Side-chain replacements in a nanobody against LpqN

The target was the lipoprotein LpqN from Mycobacteriaceae: MDDPKAPAVKIPVPAGWSTVDKDKLPDYAFEALVYGAPEFAADPPNVVALWSKLSGQVDPRKILELAPGELRNLPNYVPTNAGEAGTLGGHPSYTLGGTFVRGGATRSIAQTTIEVPAPDGLYVLQLNFDGPVAASQVLAAATDEIDRGTTITDPSSS

The starting nanobody, numbered sequentially rather than by an antibody scheme, was: QVQLQESGGGLVQAGGSLRLSCAASGRTDSITAMGWFRQAPGKEREFVAAIRLFLGLTKYVDSVKGRFTISRDNSKNTVYLEMNSLKPEDTAVYYCGAQRYPGLLEFKEDEIDYWGQGTQVTVSS

Modelled complex:
Amino acid sequence: MDDPKAPAVKIPVPAGWSTVDKDKLPDYAFEALVYGAPEFAADPPNVVALWSKLSGQVDPRKILELAPGELRNLPNYVPTNAGEAGTLGGHPSYTLGGTFVRGGATRSIAQTTIEVPAPDGLYVLQLNFDGPVAASQVLAAATDEIDRGTTITDPSSS
Amino acid sequence: QVQLQESGGGLVQAGGSLRLSCAASGRTDSITAMGWFRQAPGKEREFVAAIRLFLGLTKYVDSVKGRFTISRDNSKNTVYLEMNSLKPEDTAVYYCGAQRYPGLLEFKEDEIDYWGQGTQVTVSS
């Protein structure tokens, strides 16, 4: 996102992970990472980062309260944790994770949602971690590293 | 488990406007994104526009940018496609699609979990 009024976001790339070429990213995905190990080549663990300026029908005071529904409403969702309020890059966040069933296979998923106020409005970052359940330890390590290492810098007003 | 019903198609002259609607029913709490594809006679079905329902992130095919607007009304489980400055090339059956899972990198045809029946849009010169 190159808007000078928008906050700048940098997402670390853990060892073994690589960025997806910008030409291949969908418009709504700010960044995506994939884990390159051969044992997961058919279904790589992935991180998809969504970055948006809130303009819609969701009450800004309820973003962190409502975001977990995207995971909790998945088919056969089983939480691996109760979810946790926190901070990321100095901003309020909520993180949760679990497993669910897609196409008869159990998948591991986690999501961190972060509210980022800026002079021109409220921005929301969502980090979505997804992969086969066999990759759950790889995903958990990446979630910890990315949540701790992601930086959010105030808009360039200089 | 989710049914999608399109409406709003029809015949319009070039330069005119139409508004398509897609209402979702059933287990709609599991849907994360909805969007539109279209298929002209003798052609492959192509992506038109999509919206992520929670935060309203949108995507458009280049040929419709600036002319089409996708929006949602989450209280009605409905998405809309407002089509302006219509051209004969926009003539097609428009299909609504919905997907359930976050983490998808694109709104791709083979990753759509539910499809509508389609609504015809015809733009005369």

All structures and binding effects described here were computed, not measured.

Given S30N, the model expected diminished binding. Ser30, in the binder's CDR1, had only grazed target Asn73, yet with asparagine there the nanobody could not be placed reliably. So slight a contact did not explain the loss, and the starting design remained the incumbent.

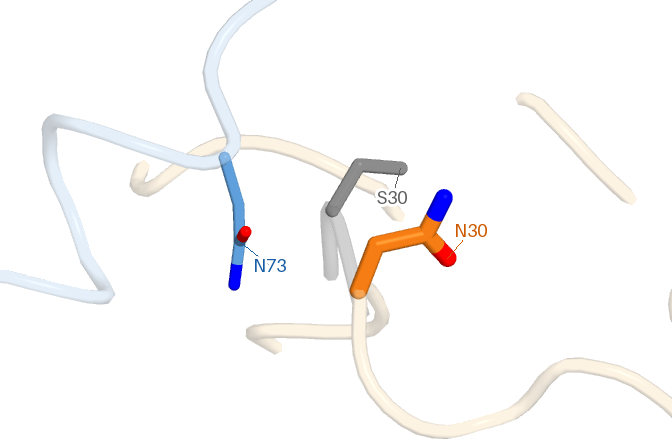
S30N beside target Asn73, with the old side chain in gray, the new one in orange and the target in blue. Throughout, dashed lines are the polar contacts of just the one model drawn; only those that persist from model to model count as bonds in the text.

When L57P was applied, the predicted association weakened. Leu57 in CDR2 had rested against target Tyr28, Leu50 and Ser52, whereas proline reached only Tyr28. A new salt bridge from framework Lys65 to target Asp27 apparently could not repay the lost packing, and leucine stayed.

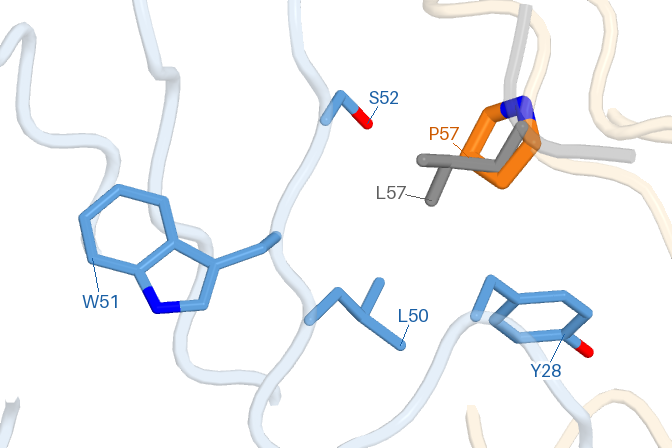
L57P with target Tyr28, Leu50, Trp51 and Ser52.

The modelled interaction between the target and the R100K variant suffered. Arg100 in CDR3 had brushed target Leu74 and Pro75, while lysine made no lasting contact. Binder Arg52 also left target Leu50, although the bridge from binder Lys65 to target Asp27 appeared. Keeping the positive charge was evidently not enough.

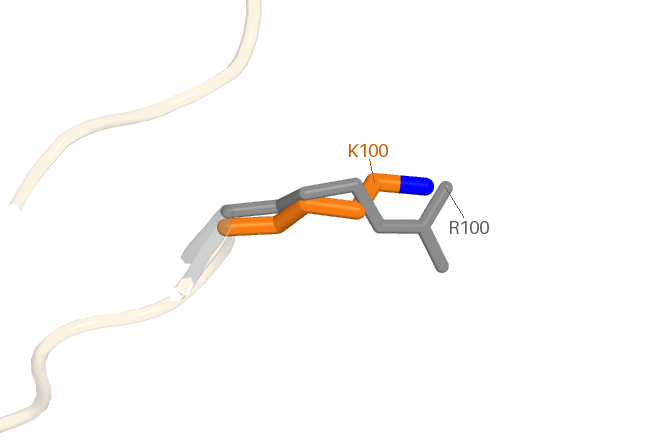
R100K, with the old binder laid onto the new pose and no target residue near enough to draw.

The complex bearing F54S+R100A+P102R was predicted to be far looser than the incumbent's, and had no dependable pose. Binder Phe54 had lain against target Val58, Leu66, Ala67 and Glu70, and binder Pro102 against target Leu74. Making both positions polar plausibly cost hydrophobic packing, but the effects of the three replacements could not be separated.

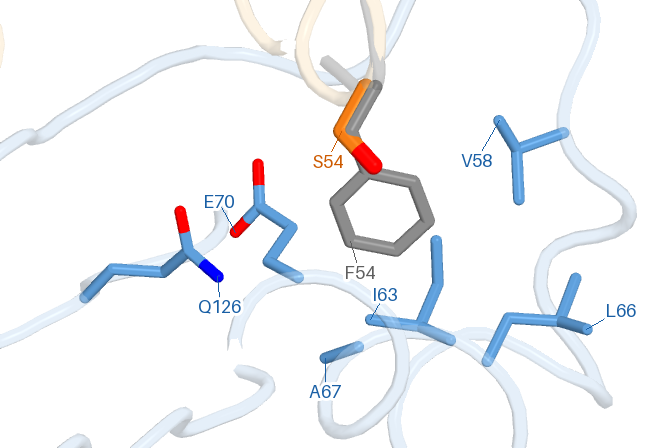
F54S, with the variant laid onto the earlier pose, among target Val58, Ile63, Leu66, Ala67 and Glu70.

With Y101K, the model expected poorer binding. Tyr101 in CDR3 had packed against target Phe100 and Arg102, and the lysine variant gave no trustworthy arrangement. An aromatic ring suits both neighbours, while lysine would probably have brought an unwelcome positive charge near the arginine.

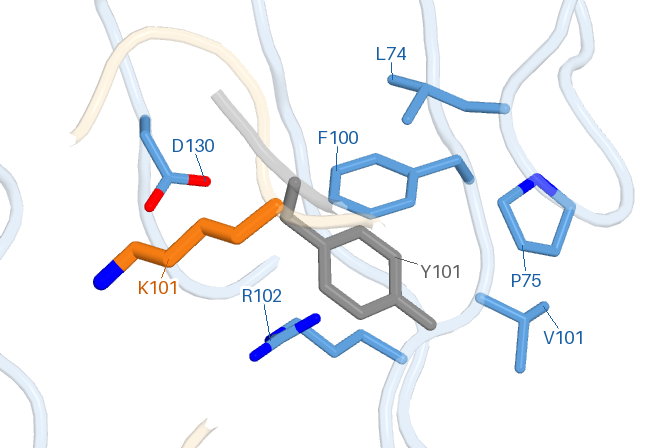
Y101K with target Leu74, Pro75, Phe100, Arg102 and Asp130.

Once T32N was applied, predicted binding strengthened. Thr32 in CDR1 had no consistent partner, but asparagine lay against target Glu70 and hydrogen-bonded to its backbone, probably because the amide reached farther than the hydroxyl. Binder Leu55 also met target Ser52, binder Arg100 settled on target Pro75, and binder Tyr101 hydrogen-bonded to target Arg102, though binder Arg52 lost target Leu50. This variant became the incumbent.

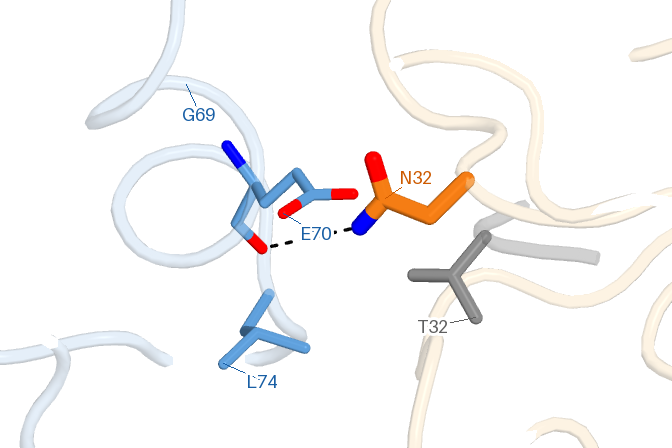
T32N with target Gly69, Glu70 and Leu74.

The computed interaction suffered badly when L57P was added to the Asn32 design. Proline again kept target Tyr28 and gave up Leu50 and Ser52. In addition, binder Leu55 came off target Ser52, and framework Asn74 lost a backbone hydrogen bond to target Gln57, suggesting a disturbance beyond the replaced residue.

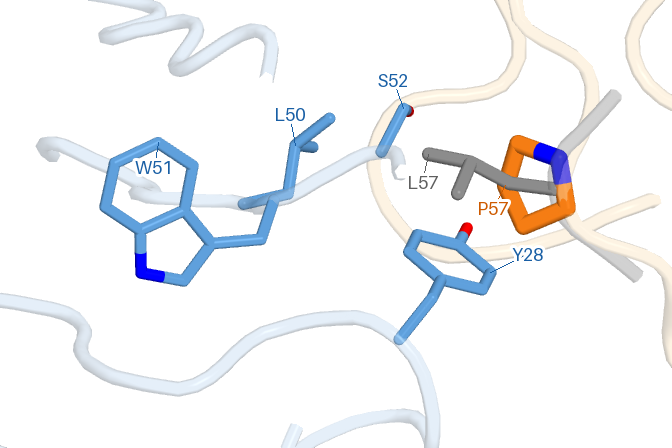
L57P beside target Tyr28, Leu50, Trp51 and Ser52.

The complex bearing F54E was modelled as far looser than the incumbent's. The binder's ring had covered target Ile63, Leu66, Ala67 and Glu70, a largely hydrophobic helical face, and with glutamate no convincing pose emerged. A carboxylate would probably be costly to bury there, particularly beside target Glu70.

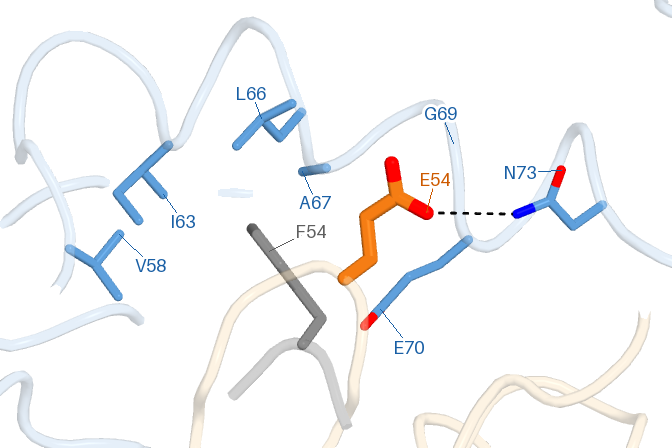
F54E with target Val58, Ile63, Leu66, Ala67 and Glu70.

Given L104W, the model expected improved binding. Leu104 in CDR3 had made a backbone hydrogen bond to target Tyr28 and touched Val48. Tryptophan kept both and extended to target Leu50 and Asn128, while binder Leu105 gained packing against target Leu25, Pro26 and Val48. The broad indole seemed to cover a stretch of the target's strands that leucine could not span. L104W joined T32N in the incumbent.

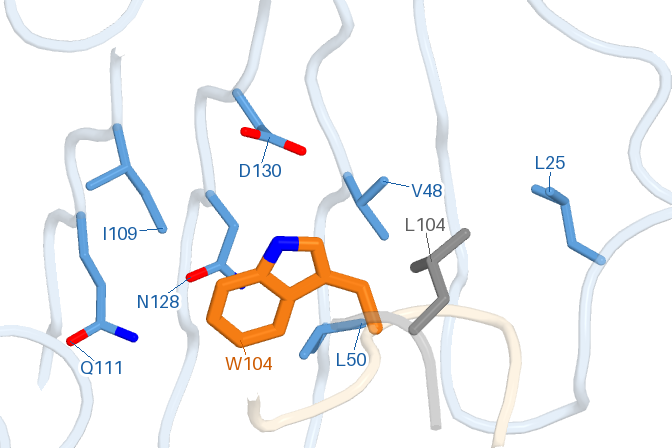
L104W with target Leu25, Val48, Leu50, Ile109 and Asn128.

When L57P was applied to this new incumbent, predicted binding weakened. Proline once more held only target Tyr28. Framework Arg72 also left target Gln57, and binder Leu105 left target Leu25 and Pro26. The added CDR3 packing apparently did not make Leu57 dispensable.

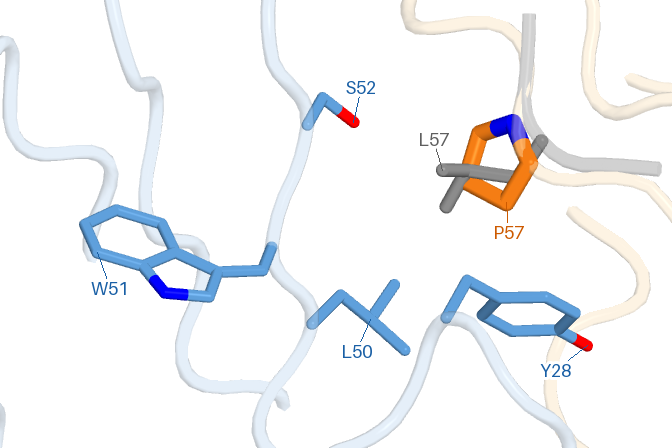
L57P against target Tyr28, Leu50, Trp51 and Ser52.

The modelled interaction with the W104T variant suffered greatly. Threonine retained target Asn128 but lost Val48, Leu50 and the backbone bond to Tyr28. Binder Tyr101 lost its hydrogen bond to target Arg102, and binder Leu105 slipped off target Leu25 and Pro26. New contacts from binder Arg52 and Lys59 around target Tyr28 did not compensate, and threonine was presumably too small to stand in for the indole.

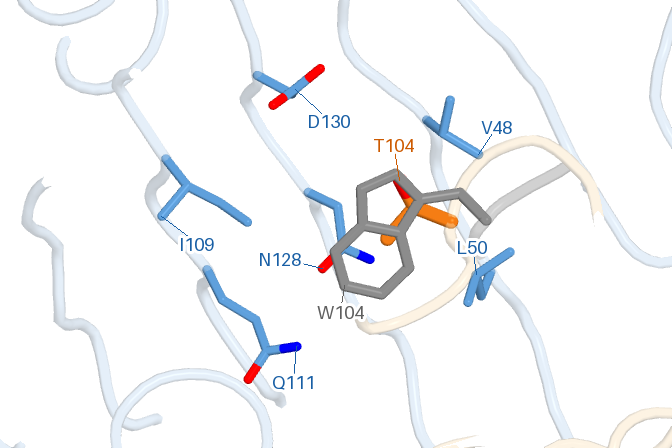
W104T with target Val48, Leu50, Ile109, Gln111 and Asn128.

The complex bearing G103P was predicted to be looser than the incumbent's. Gly103 in CDR3 had scarcely met target Tyr28, and proline actually added packing against target Glu70 and Ile109. However, binder Leu55, Tyr101 and Trp104 lost their hydrogen bonds to target Ser52, Arg102 and Tyr28, respectively. Glycine may have permitted a loop shape that positioned its neighbours well.

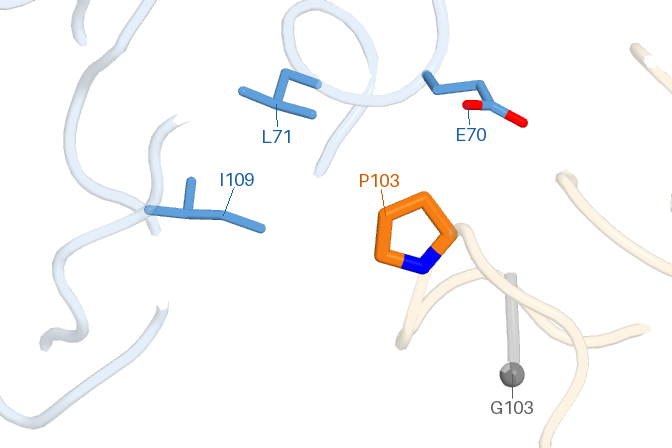
G103P, with the old binder laid onto the new pose, near target Glu70, Leu71 and Ile109.

With S30I+L57P+E111D, the model expected greatly diminished binding. Binder Ile30 leaned on target Asn73, and Asp111 in CDR3 preserved the glutamate's salt bridge to target Arg102. Binder Pro57 shed target Leu50 and Ser52, while binder Trp104 lost target Leu50, binder Leu55 its backbone bond to target Ser52, and binder Arg72 its contact with target Gln57. The proline's history made it the likeliest cause, although this variant did not isolate it.

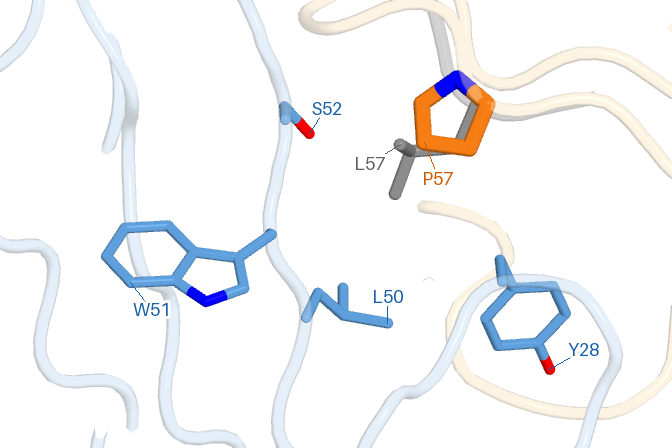
L57P in the combined variant, with target Tyr28, Leu50, Trp51 and Ser52.

When W104D was applied, the computed association weakened. Aspartate only skimmed target Tyr28 and Val48, without the tryptophan's packing or backbone bond, and binder Leu105 traded target Leu25, Pro26 and Val48 for Tyr28. Lost coverage again seemed responsible, though the contacts did not clearly explain why aspartate cost less than threonine.

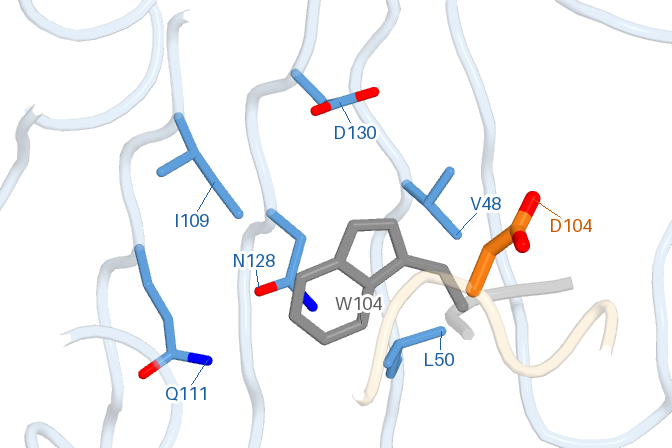
W104D with target Val48, Leu50, Gln111, Asn128 and Asp130.

The predicted interaction with the L55Q variant suffered severely. Leu55 in CDR2 had packed against target Ser52, Val124 and Gln126, with a backbone hydrogen bond to Ser52. Glutamine still bonded to Ser52 and touched Gln126, but lost Val124. Elsewhere, binder Lys59, Lys65 and Pro102 gained contacts while binder Arg72 and Leu105 lost some. Despite its polar neighbours, this site appeared to prefer a nonpolar side chain.

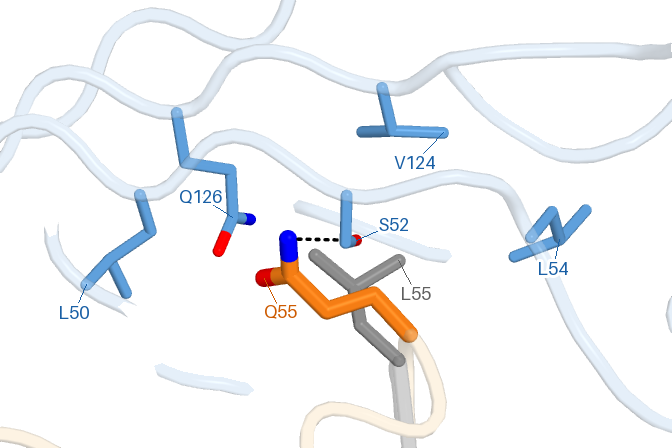
L55Q with target Leu50, Ser52, Leu54, Val124 and Gln126.

The complex bearing S30I+Q99A+R100I was predicted to be tighter than the incumbent's, and all three replacements were kept. Binder Ile30 reached target Pro75, where serine had only grazed Asn73, and binder Ile100 took over the arginine's packing on that same proline. Binder position 99 had no stable contact before or after. Binder Tyr101 gained target Leu71 and Ile109, and binder Lys65 bridged to target Asp27. In exchange, binder Asp29 and Tyr101 lost hydrogen bonds to target Asn73 and Arg102, and binder Arg52 lost its salt bridge to target Glu70. Nonpolar packing may have outweighed those losses, but no single replacement could be credited.

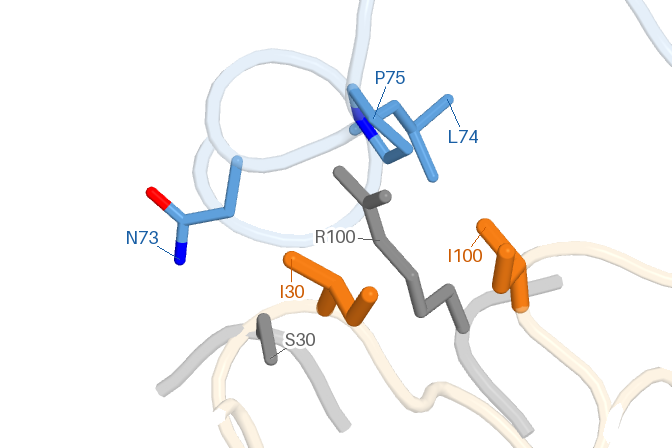
R100I and S30I with target Asn73, Leu74 and Pro75.

The best design overall carried S30I+T32N+Q99A+R100I+L104W. It had a confidently modelled interface and was predicted to bind far better than the starting nanobody: QVQLQESGGGLVQAGGSLRLSCAASGRTDIINAMGWFRQAPGKEREFVAAIRLFLGLTKYVDSVKGRFTISRDNSKNTVYLEMNSLKPEDTAVYYCGAAIYPGWLEFKEDEIDYWGQGTQVTVSS

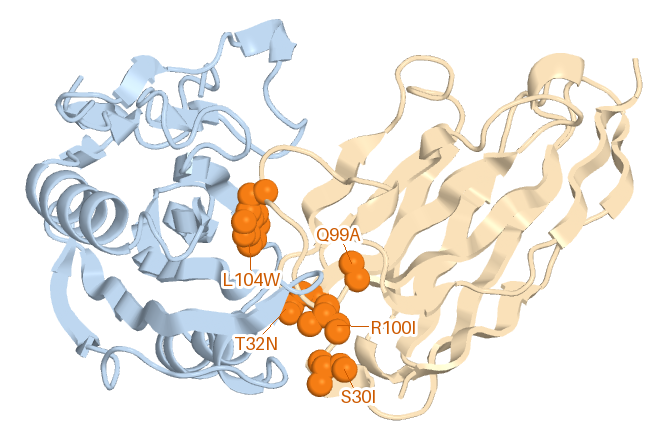
The final complex, with the target in pale blue, the binder in pale orange and the changed side chains as orange spheres.

Against LpqN, the predictions favored broad hydrophobic coverage supported by a few polar contacts. In CDR2, that meant aromatic Phe54 on the target helix at Leu66, Ala67 and Glu70, aliphatic Leu55 against target Ser52, Val124 and Gln126, and Leu57 across target Tyr28 and Leu50. In CDR3, it meant aromatic Tyr101 among target Leu71, Leu74, Phe100 and Ile109, a flexible Gly103, and the large ring of Trp104 over target Val48, Leu50 and Asn128. Binder Asn32 supplied a useful amide at the backbone of target Glu70. Binder Ile30 and Ile100 on target Pro75 were favored only as a set with Ala99, and the salt bridges from binder Lys65 and Glu111 to target Asp27 and Arg102 were present but never tested alone.

On the binder, the predictions argued against proline at 57 or 103, glutamate at 54, glutamine at 55, lysine at 100 or 101, asparagine at 30, and small polar residues at 104.